Side-chain replacements in a minibinder against a Georgenia SRPBCC domain

A tryptophan on a β-strand marks the binding site on the target, a ligand-binding SRPBCC domain-containing protein from Georgenia. Around it lie other hydrophobic side chains and several arginines. The binder is a 64-residue chain with two helices. All structures and binding outcomes described here are computational predictions, not measurements.

Target sequence: MPTAATTQAWVSTLPVPAELVWRHATHFGGINGELYPLLRMTAPRGTTTLDPHSIVPGARLFRSWLLLGGVLPVEYDDLTIAEIGAGRFLERSRMLTSRVWEHERIVEEIDAGSCRLTDRVSFVPRWPALRPVMMATVAFLFRHRHRRLAERYRRPRAA

Starting binder sequence: DLHLELQKANLKLQKAIYKFLEKEAKRLRKAGFIDAADELEDFLEALQEFIDWAEQEIEDAENA

Modelled complex:
Amino acid sequence: MPTAATTQAWVSTLPVPAELVWRHATHFGGINGELYPLLRMTAPRGTTTLDPHSIVPGARLFRSWLLLGGVLPVEYDDLTIAEIGAGRFLERSRMLTSRVWEHERIVEEIDAGSCRLTDRVSFVPRWPALRPVMMATVAFLFRHRHRRLAERYRRPRAA
Amino acid sequence: DLHLELQKANLKLQKAIYKFLEKEAKRLRKAGFIDAADELEDFLEALQEFIDWAEQEIEDAENA
């Protein structure tokens, strides 16, 4: 019996336009670039983006496996988008280890050349005893993802 | 290619896990543990999807 979902959040300021970050954040190549080298998410052949025009809110898009080191399947995500648009998505999925997995990502323009990216995660563990380990794992993973984002968009000089 | 060899070894491992758990699911169902058997069969379906994906990835790499 879950009592309440635990919510964790991470915020980064990125020195690039919001639209560029949003395009990468909704492209599986960009998503996997954030996860590299820890994990790789699989997708069906020919699937490259989260296309708002083809997403049915609340309907599962496909099952994505999360591969440790790009090889070992350690988790799956029944990838389901509850809301998407205007630089924001809310994923609400079933996972192998979570009965409910919510991930909100917001990309907000600060000015023409910079933006703020926020990730907010909450989940209900399938096995409540694992919650502390799962919280630590999620925190490590999202700190890694934000490091990768910062590195990807770092301005080389006097930007 | 060492990465390809690792992918092949992992695929072989996952297929072996599938066969083992398939037998376990049948045992659970025969013993009357229907909910547990259903959950295991759901996982097996997901694992079969991974196996199919991995076979295609290996085939693509060998034919590149």

The binder's first helix meets target Val71 and Pro73. Its second helix runs from target Leu96, past Arg63, Tyr76, Trp65 and Leu67, to Arg40, Thr42 and Arg45. Each variant is built on and compared with the template, meaning the best design so far. All replacements are in the binder.

(1) p.His3Phe + p.Phe33Lys. His3, in the first helix, only grazes target Val71, and Phe33, in the loop, has no lasting target contact. Predicted binding is stronger. Phe3 rests against target Gly70 and Val71, while Lys33 makes no steady contact. A nonpolar ring plausibly suits the backbone left open by a glycine, although the two replacements are not tested separately. Both pass into the template.

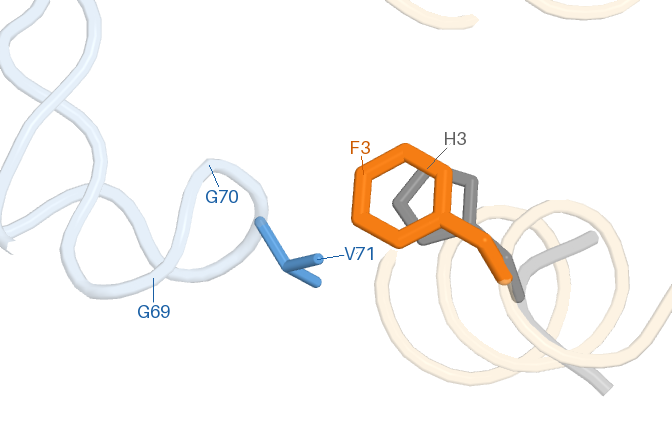
The p.His3Phe replacement beside target Gly69, Gly70 and Val71, with the old side chain gray, the new one orange and target residues blue. Here and below, any dashes link polar atoms that lie close in one sampled model; the discussion ignores those that don't recur across predictions.

(2) p.Ala46Leu + p.Phe50Tyr. In the second helix, Ala46 lies against target Arg63 and Tyr76 and makes a backbone hydrogen bond to Trp65. Phe50 contacts target Trp65, Leu67 and Pro73. The variant is predicted to bind much worse, and no reliable pose emerges. Leucine may crowd a close approach to the target, or the tyrosine hydroxyl may fit poorly among nonpolar groups.

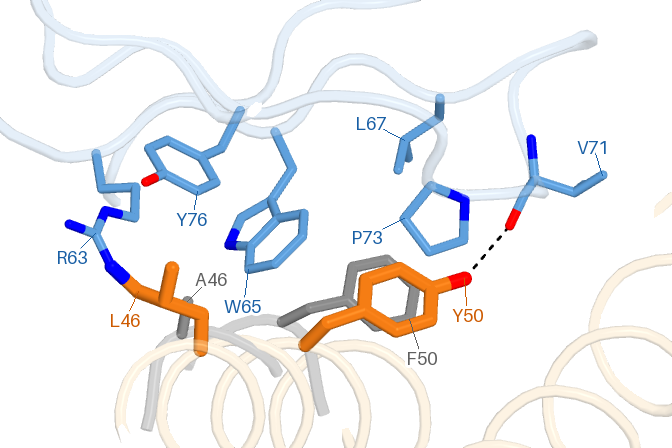
The p.Ala46Leu and p.Phe50Tyr replacements with target Arg63, Trp65, Leu67, Val71, Pro73 and Tyr76.

(3) p.Ala46Gly + p.Phe50Val. The same two residues, which flank target Trp65, become smaller. This is predicted to impair binding severely. The binder shifts: Gly46 only brushes target Tyr76 and Leu96, and Val50 touches Trp65, Pro73 and Tyr76 but not Leu67. Binder Asn10 moves its packing from target Val71 to Leu72, Gln56 leaves target Arg45, and Glu57 loses its salt bridge to target Arg40. Reduced bulk at the center apparently unsettles the whole interface.

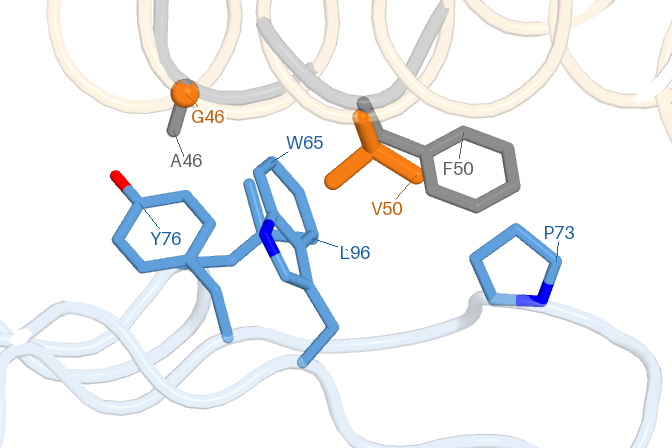
The p.Phe50Val and p.Ala46Gly replacements near target Trp65, Pro73, Tyr76 and Leu96, with the old binder laid onto the new pose.

(4) p.Leu6Ile + p.Gln14Tyr + p.Glu57Tyr. Leu6 lightly touches target Val71, Gln14 rests on target Pro73, and Glu57 forms a salt bridge with target Arg40. Predicted binding is far weaker, with the binder's position left uncertain. Tyrosine cannot supply the charge that pairs with Arg40, though a bulky ring at position 14 or a β-branched residue at 6 could also contribute.

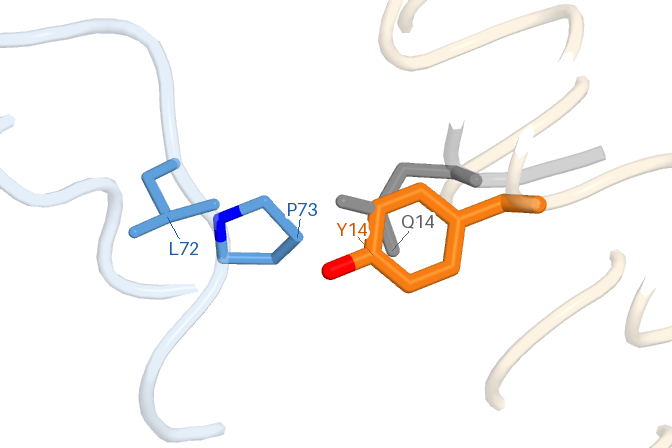
The p.Gln14Tyr replacement beside target Leu72 and Pro73.

(5) p.Ala46Ser + p.Phe50Ile + p.Glu57Lys. Ala46 and Phe50 pack on either side of target Trp65, and Glu57 pairs with target Arg40. The combination is predicted to impair binding greatly and yields no dependable complex. Lysine would bring a positive charge toward the arginine, while isoleucine lacks the flat face of phenylalanine. The effect of serine cannot be separated from these.

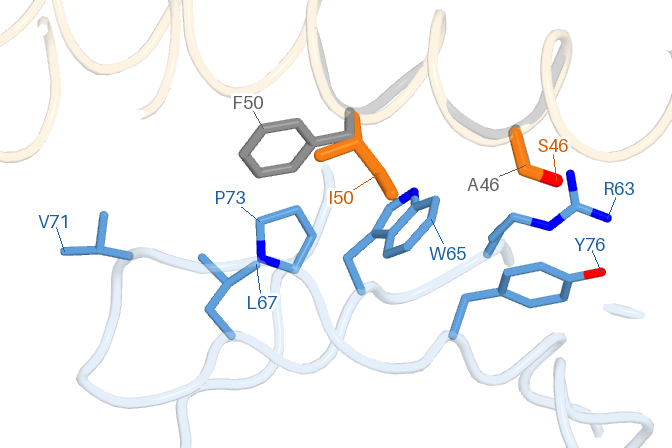
The p.Phe50Ile and p.Ala46Ser replacements, laid onto the earlier design's pose, with target Arg63, Trp65, Leu67, Val71, Pro73 and Tyr76.

(6) p.Asn10Asp + p.Leu13Phe + p.Phe50His. Asn10 packs against target Val71 and hydrogen-bonds to its backbone. Leu13 has no steady target contact, and Phe50 covers target Trp65, Leu67 and Pro73. Binding is predicted to be much weaker, and the binder cannot be placed with confidence. Aspartate lacks the hydrogen-bond donor of asparagine, and histidine is probably too polar for the hydrophobic patch.

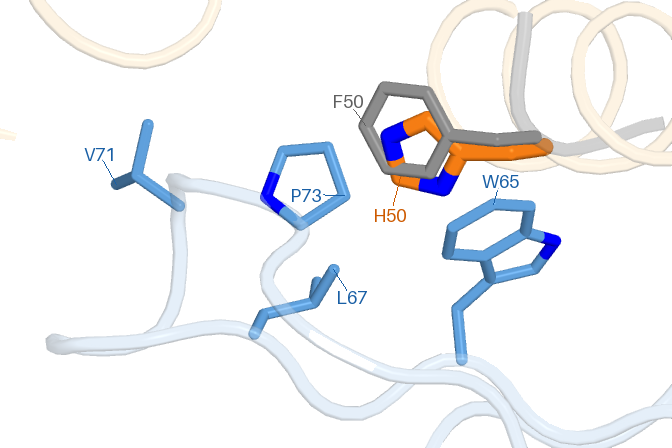
The p.Phe50His replacement with target Trp65, Leu67, Val71 and Pro73.

(7) p.Leu6Val + p.Phe50Leu. Leu6 just reaches target Val71, whereas Phe50 sits against target Trp65, Leu67 and Pro73. This pair is predicted to bind far worse, with no trustworthy pose. Since leucine remains nonpolar, hydrophobicity alone may not suffice at position 50. Valine, a poorer helix former than leucine, could add a cost at position 6.

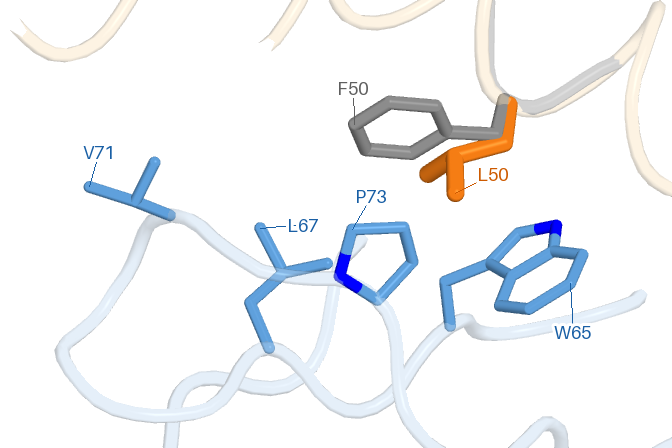
The p.Phe50Leu replacement, laid onto the earlier design's pose, with target Trp65, Leu67, Val71 and Pro73.

(8) p.Phe3Ile + p.Asp52Glu + p.Trp53Phe. Phe3 lies on target Gly70 and Val71, Asp52 makes no lasting contact, and Trp53 spans target Arg40, Thr42 and Leu67. Predicted binding is much weaker, and the docking arrangement is unresolved. The large indole can stack against an arginine while reaching a leucine, which phenylalanine may do less well. The ring at position 3 is lost at the same time.

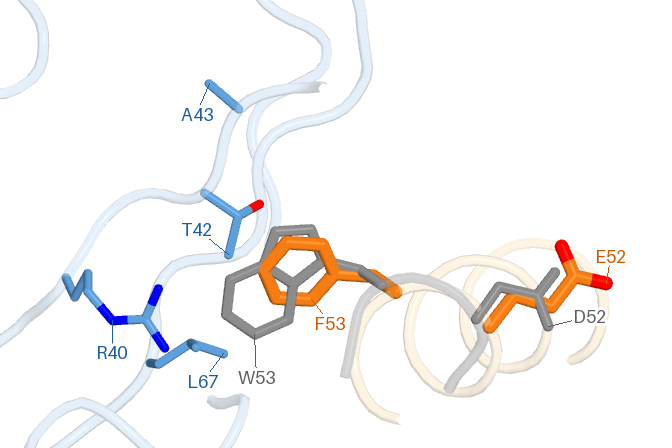
The p.Trp53Phe and p.Asp52Glu replacements with target Arg40, Thr42, Ala43 and Leu67.

(9) p.Phe50Gln + p.Gln56Glu + p.Asp60Gln. Phe50 occupies the patch at target Trp65, while Gln56 leans on target Arg45 and Asp60 forms a salt bridge with it. The variant is predicted to bind much worse and has no well-defined pose. A polar amide on the nonpolar patch is a likely cause, and a charge at position 56 may not substitute for the one removed at 60.

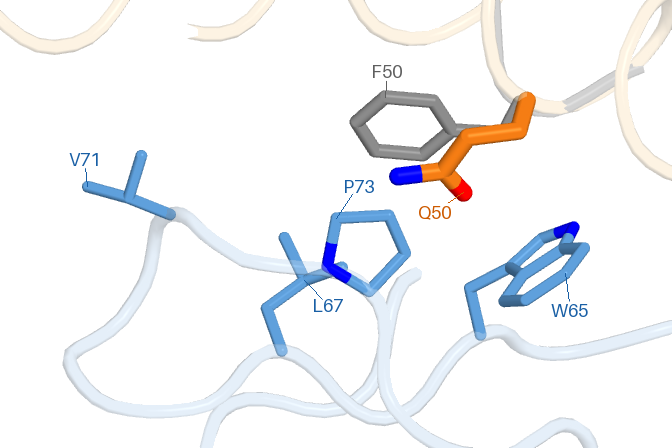
The p.Phe50Gln replacement, laid onto the earlier design's pose, with target Trp65, Leu67, Val71 and Pro73.

(10) p.Leu13Phe + p.Ala16Lys + p.Ala31Glu. None of these first-helix residues touches the target consistently. Together the replacements are predicted to improve binding. The new side chains also make no steady contact, so the interface does not explain the gain; an effect on the binder's own fold is possible. The tolerance of Phe13 here suggests that the other replacements caused the loss in variant 6. All three enter the template.

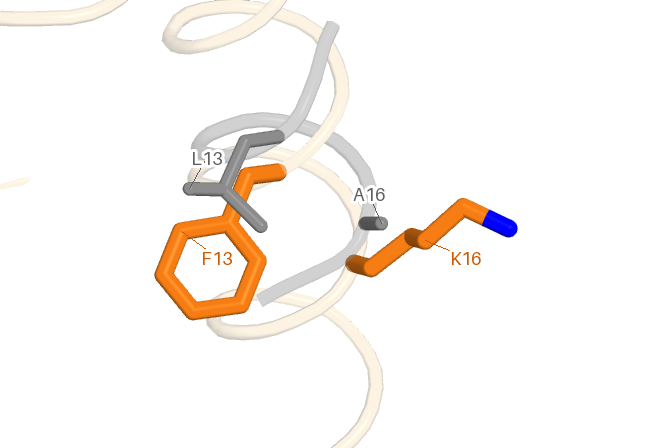
The p.Leu13Phe and p.Ala16Lys replacements, with no target residue close enough to be drawn.

(11) p.Phe43Leu + p.Ala46Val + p.Asp60Gln. Phe43 contacts target Leu96, Ala46 sits against target Arg63 and Tyr76, and Asp60 pairs with target Arg45. A large drop in binding is predicted, with no reliable placement of the binder. Branched valine may hold the helix off the target, while the other replacements remove an aromatic surface and a salt bridge.

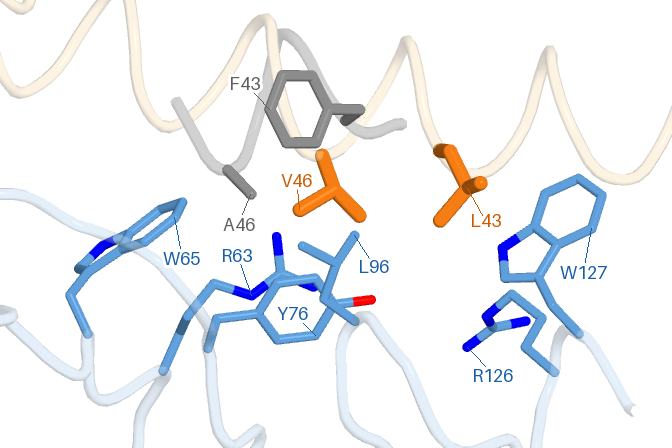
The p.Ala46Val and p.Phe43Leu replacements with target Arg63, Trp65, Tyr76, Leu96, Arg126 and Trp127.

(12) p.Phe3Ile + p.Trp53Phe + p.Asp60Glu. Phe3 covers target Gly70 and Val71, Trp53 lies across target Arg40, Thr42 and Leu67, and Asp60 binds target Arg45. Predicted binding is far weaker, and the pose is uncertain. Glutamate preserves the charge at position 60, so suspicion falls mainly on the two replacements shared with variant 8.

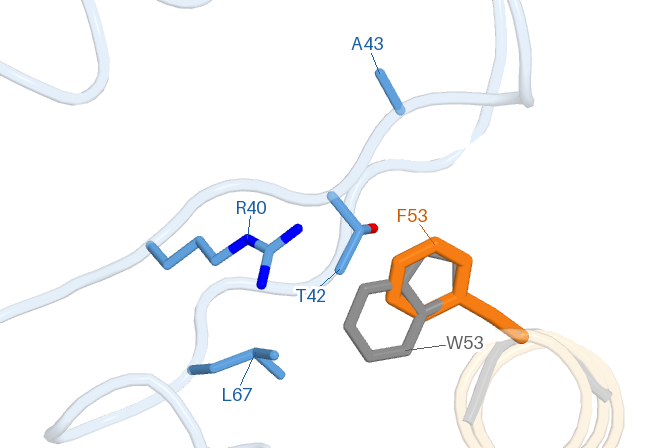
The p.Trp53Phe replacement, laid onto the earlier design's pose, with target Arg40, Thr42, Ala43 and Leu67.

(13) p.Phe3Ile + p.Gln56Glu. Phe3 rests on target Gly70 and Val71, and Gln56 on target Arg45. The two replacements are predicted to impair binding markedly. Ile3 has no steady target contact, while Glu56 still packs against Arg45 without forming a salt bridge. Loss of the ring's reach is the more evident explanation, although a cost from Glu56 is not excluded. Unlike variants 8 and 12, this one keeps Trp53 and retains a pose, hinting that the indole helps locate the binder.

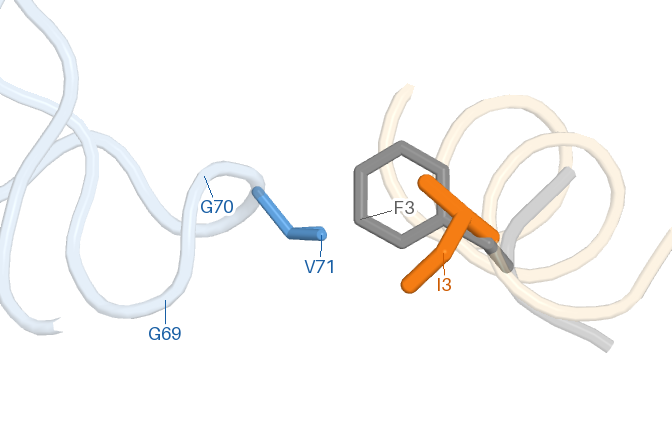
The p.Phe3Ile replacement beside target Gly69, Gly70 and Val71.

(14) p.Ile17Arg + p.Asp35Glu. Neither Ile17, in the first helix, nor Asp35, in the second, has a lasting target contact. The variant is predicted to bind better. Arg17 and Glu35 likewise form no steady contacts, leaving the gain unexplained by the interface. Both residues favor helices more than those they replace, which might steady the binder. They are kept in the template.

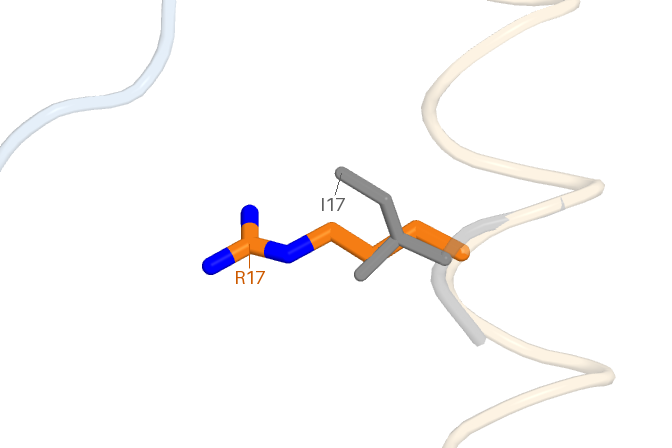
The p.Ile17Arg replacement, with no target residue near enough to be drawn.

(15) p.Phe3Tyr + p.Ala46Lys. Phe3 contacts target Gly70 and Val71. In the current template, Ala46 packs against target Trp65 as well as Arg63 and Tyr76, and keeps its backbone hydrogen bond. Predicted binding is much weaker, with no convincing pose. A long, positive side chain probably suits neither the narrow space nor the neighboring Arg63. The effect of the added hydroxyl at position 3 remains unknown.

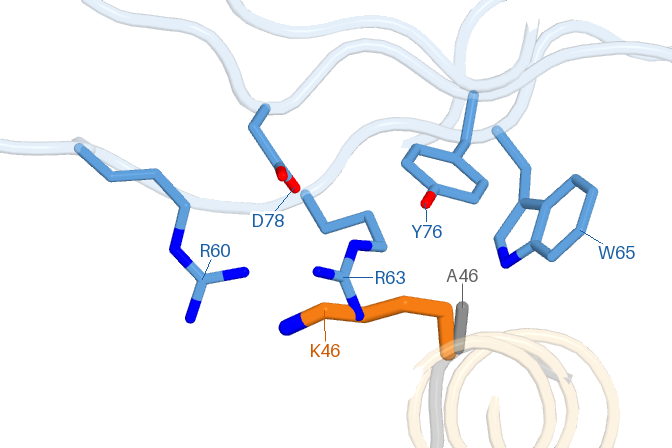
The p.Ala46Lys replacement, laid onto the earlier design's pose, with target Arg60, Arg63, Trp65, Tyr76 and Asp78.

(16) p.Glu45Ile + p.Ala46Val. Binder Glu45 grazes target Arg63, and Ala46 nestles against target Arg63, Trp65 and Tyr76. This variant is predicted to bind far worse, and no dependable arrangement is found. As in variant 11, valine may be too bulky at position 46. Isoleucine also removes a negative charge near the arginine.

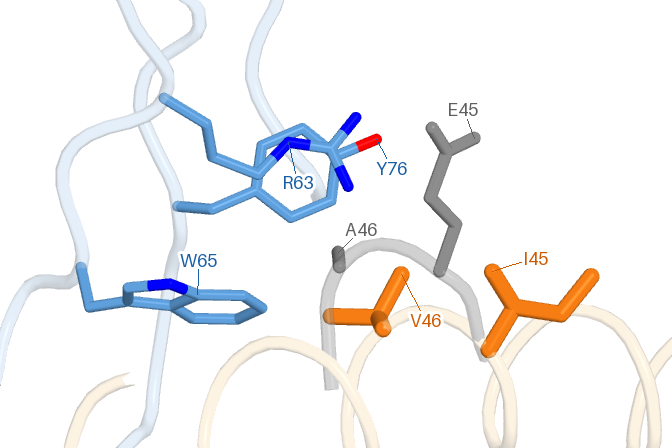
The p.Ala46Val and p.Glu45Ile replacements with target Arg63, Trp65 and Tyr76.

The best design is variant 14, which carries p.His3Phe + p.Leu13Phe + p.Ala16Lys + p.Ile17Arg + p.Ala31Glu + p.Phe33Lys + p.Asp35Glu. It is predicted to bind far better than the starting binder, and its interface is modelled with confidence. Of the new residues, only Phe3 contacts the target steadily.

Final binder sequence: DLFLELQKANLKFQKKRYKFLEKEAKRLRKEGKIEAADELEDFLEALQEFIDWAEQEIEDAENA

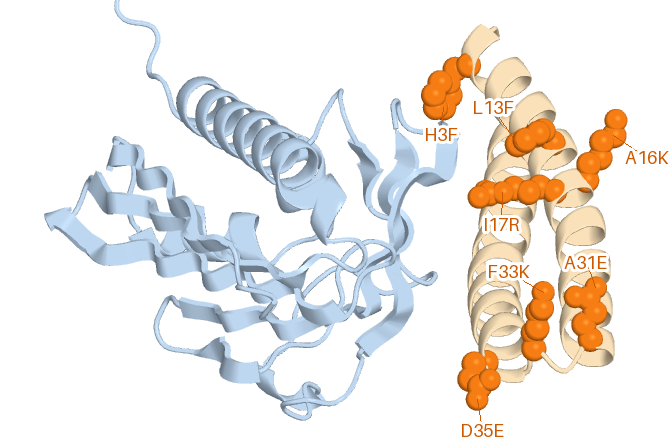
The whole final complex, with the target pale blue, the binder pale orange and side chains that differ from the start shown as orange spheres.

The predictions favor a binder that places a small residue and an aromatic ring around target Trp65: Ala46 against Arg63 and Tyr76, and Phe50 against Leu67 and Pro73. Every variant altering either position is predicted to bind far worse, although each carries more than one replacement. Further rings extend this core, with binder Phe43 on target Trp65 and Leu96, Trp53 across target Arg40, Thr42 and Leu67, and Phe3 on target Gly70 and Val71.

Around the core, the predictions favor neutral amides at binder Asn10, which hydrogen-bonds to the backbone of target Val71, at Gln14 on target Pro73, and at Gln56 on target Arg45. Acidic Glu57 and Asp60 complement target Arg40 and Arg45, respectively. The changes to avoid appear to be any departure from alanine at 46, polar or aliphatic side chains at 50, smaller or non-aromatic replacements for the other rings, and loss or reversal of the acidic charges. Positions outside the interface offer more freedom, and charged, helix-compatible residues there accompany predicted gains.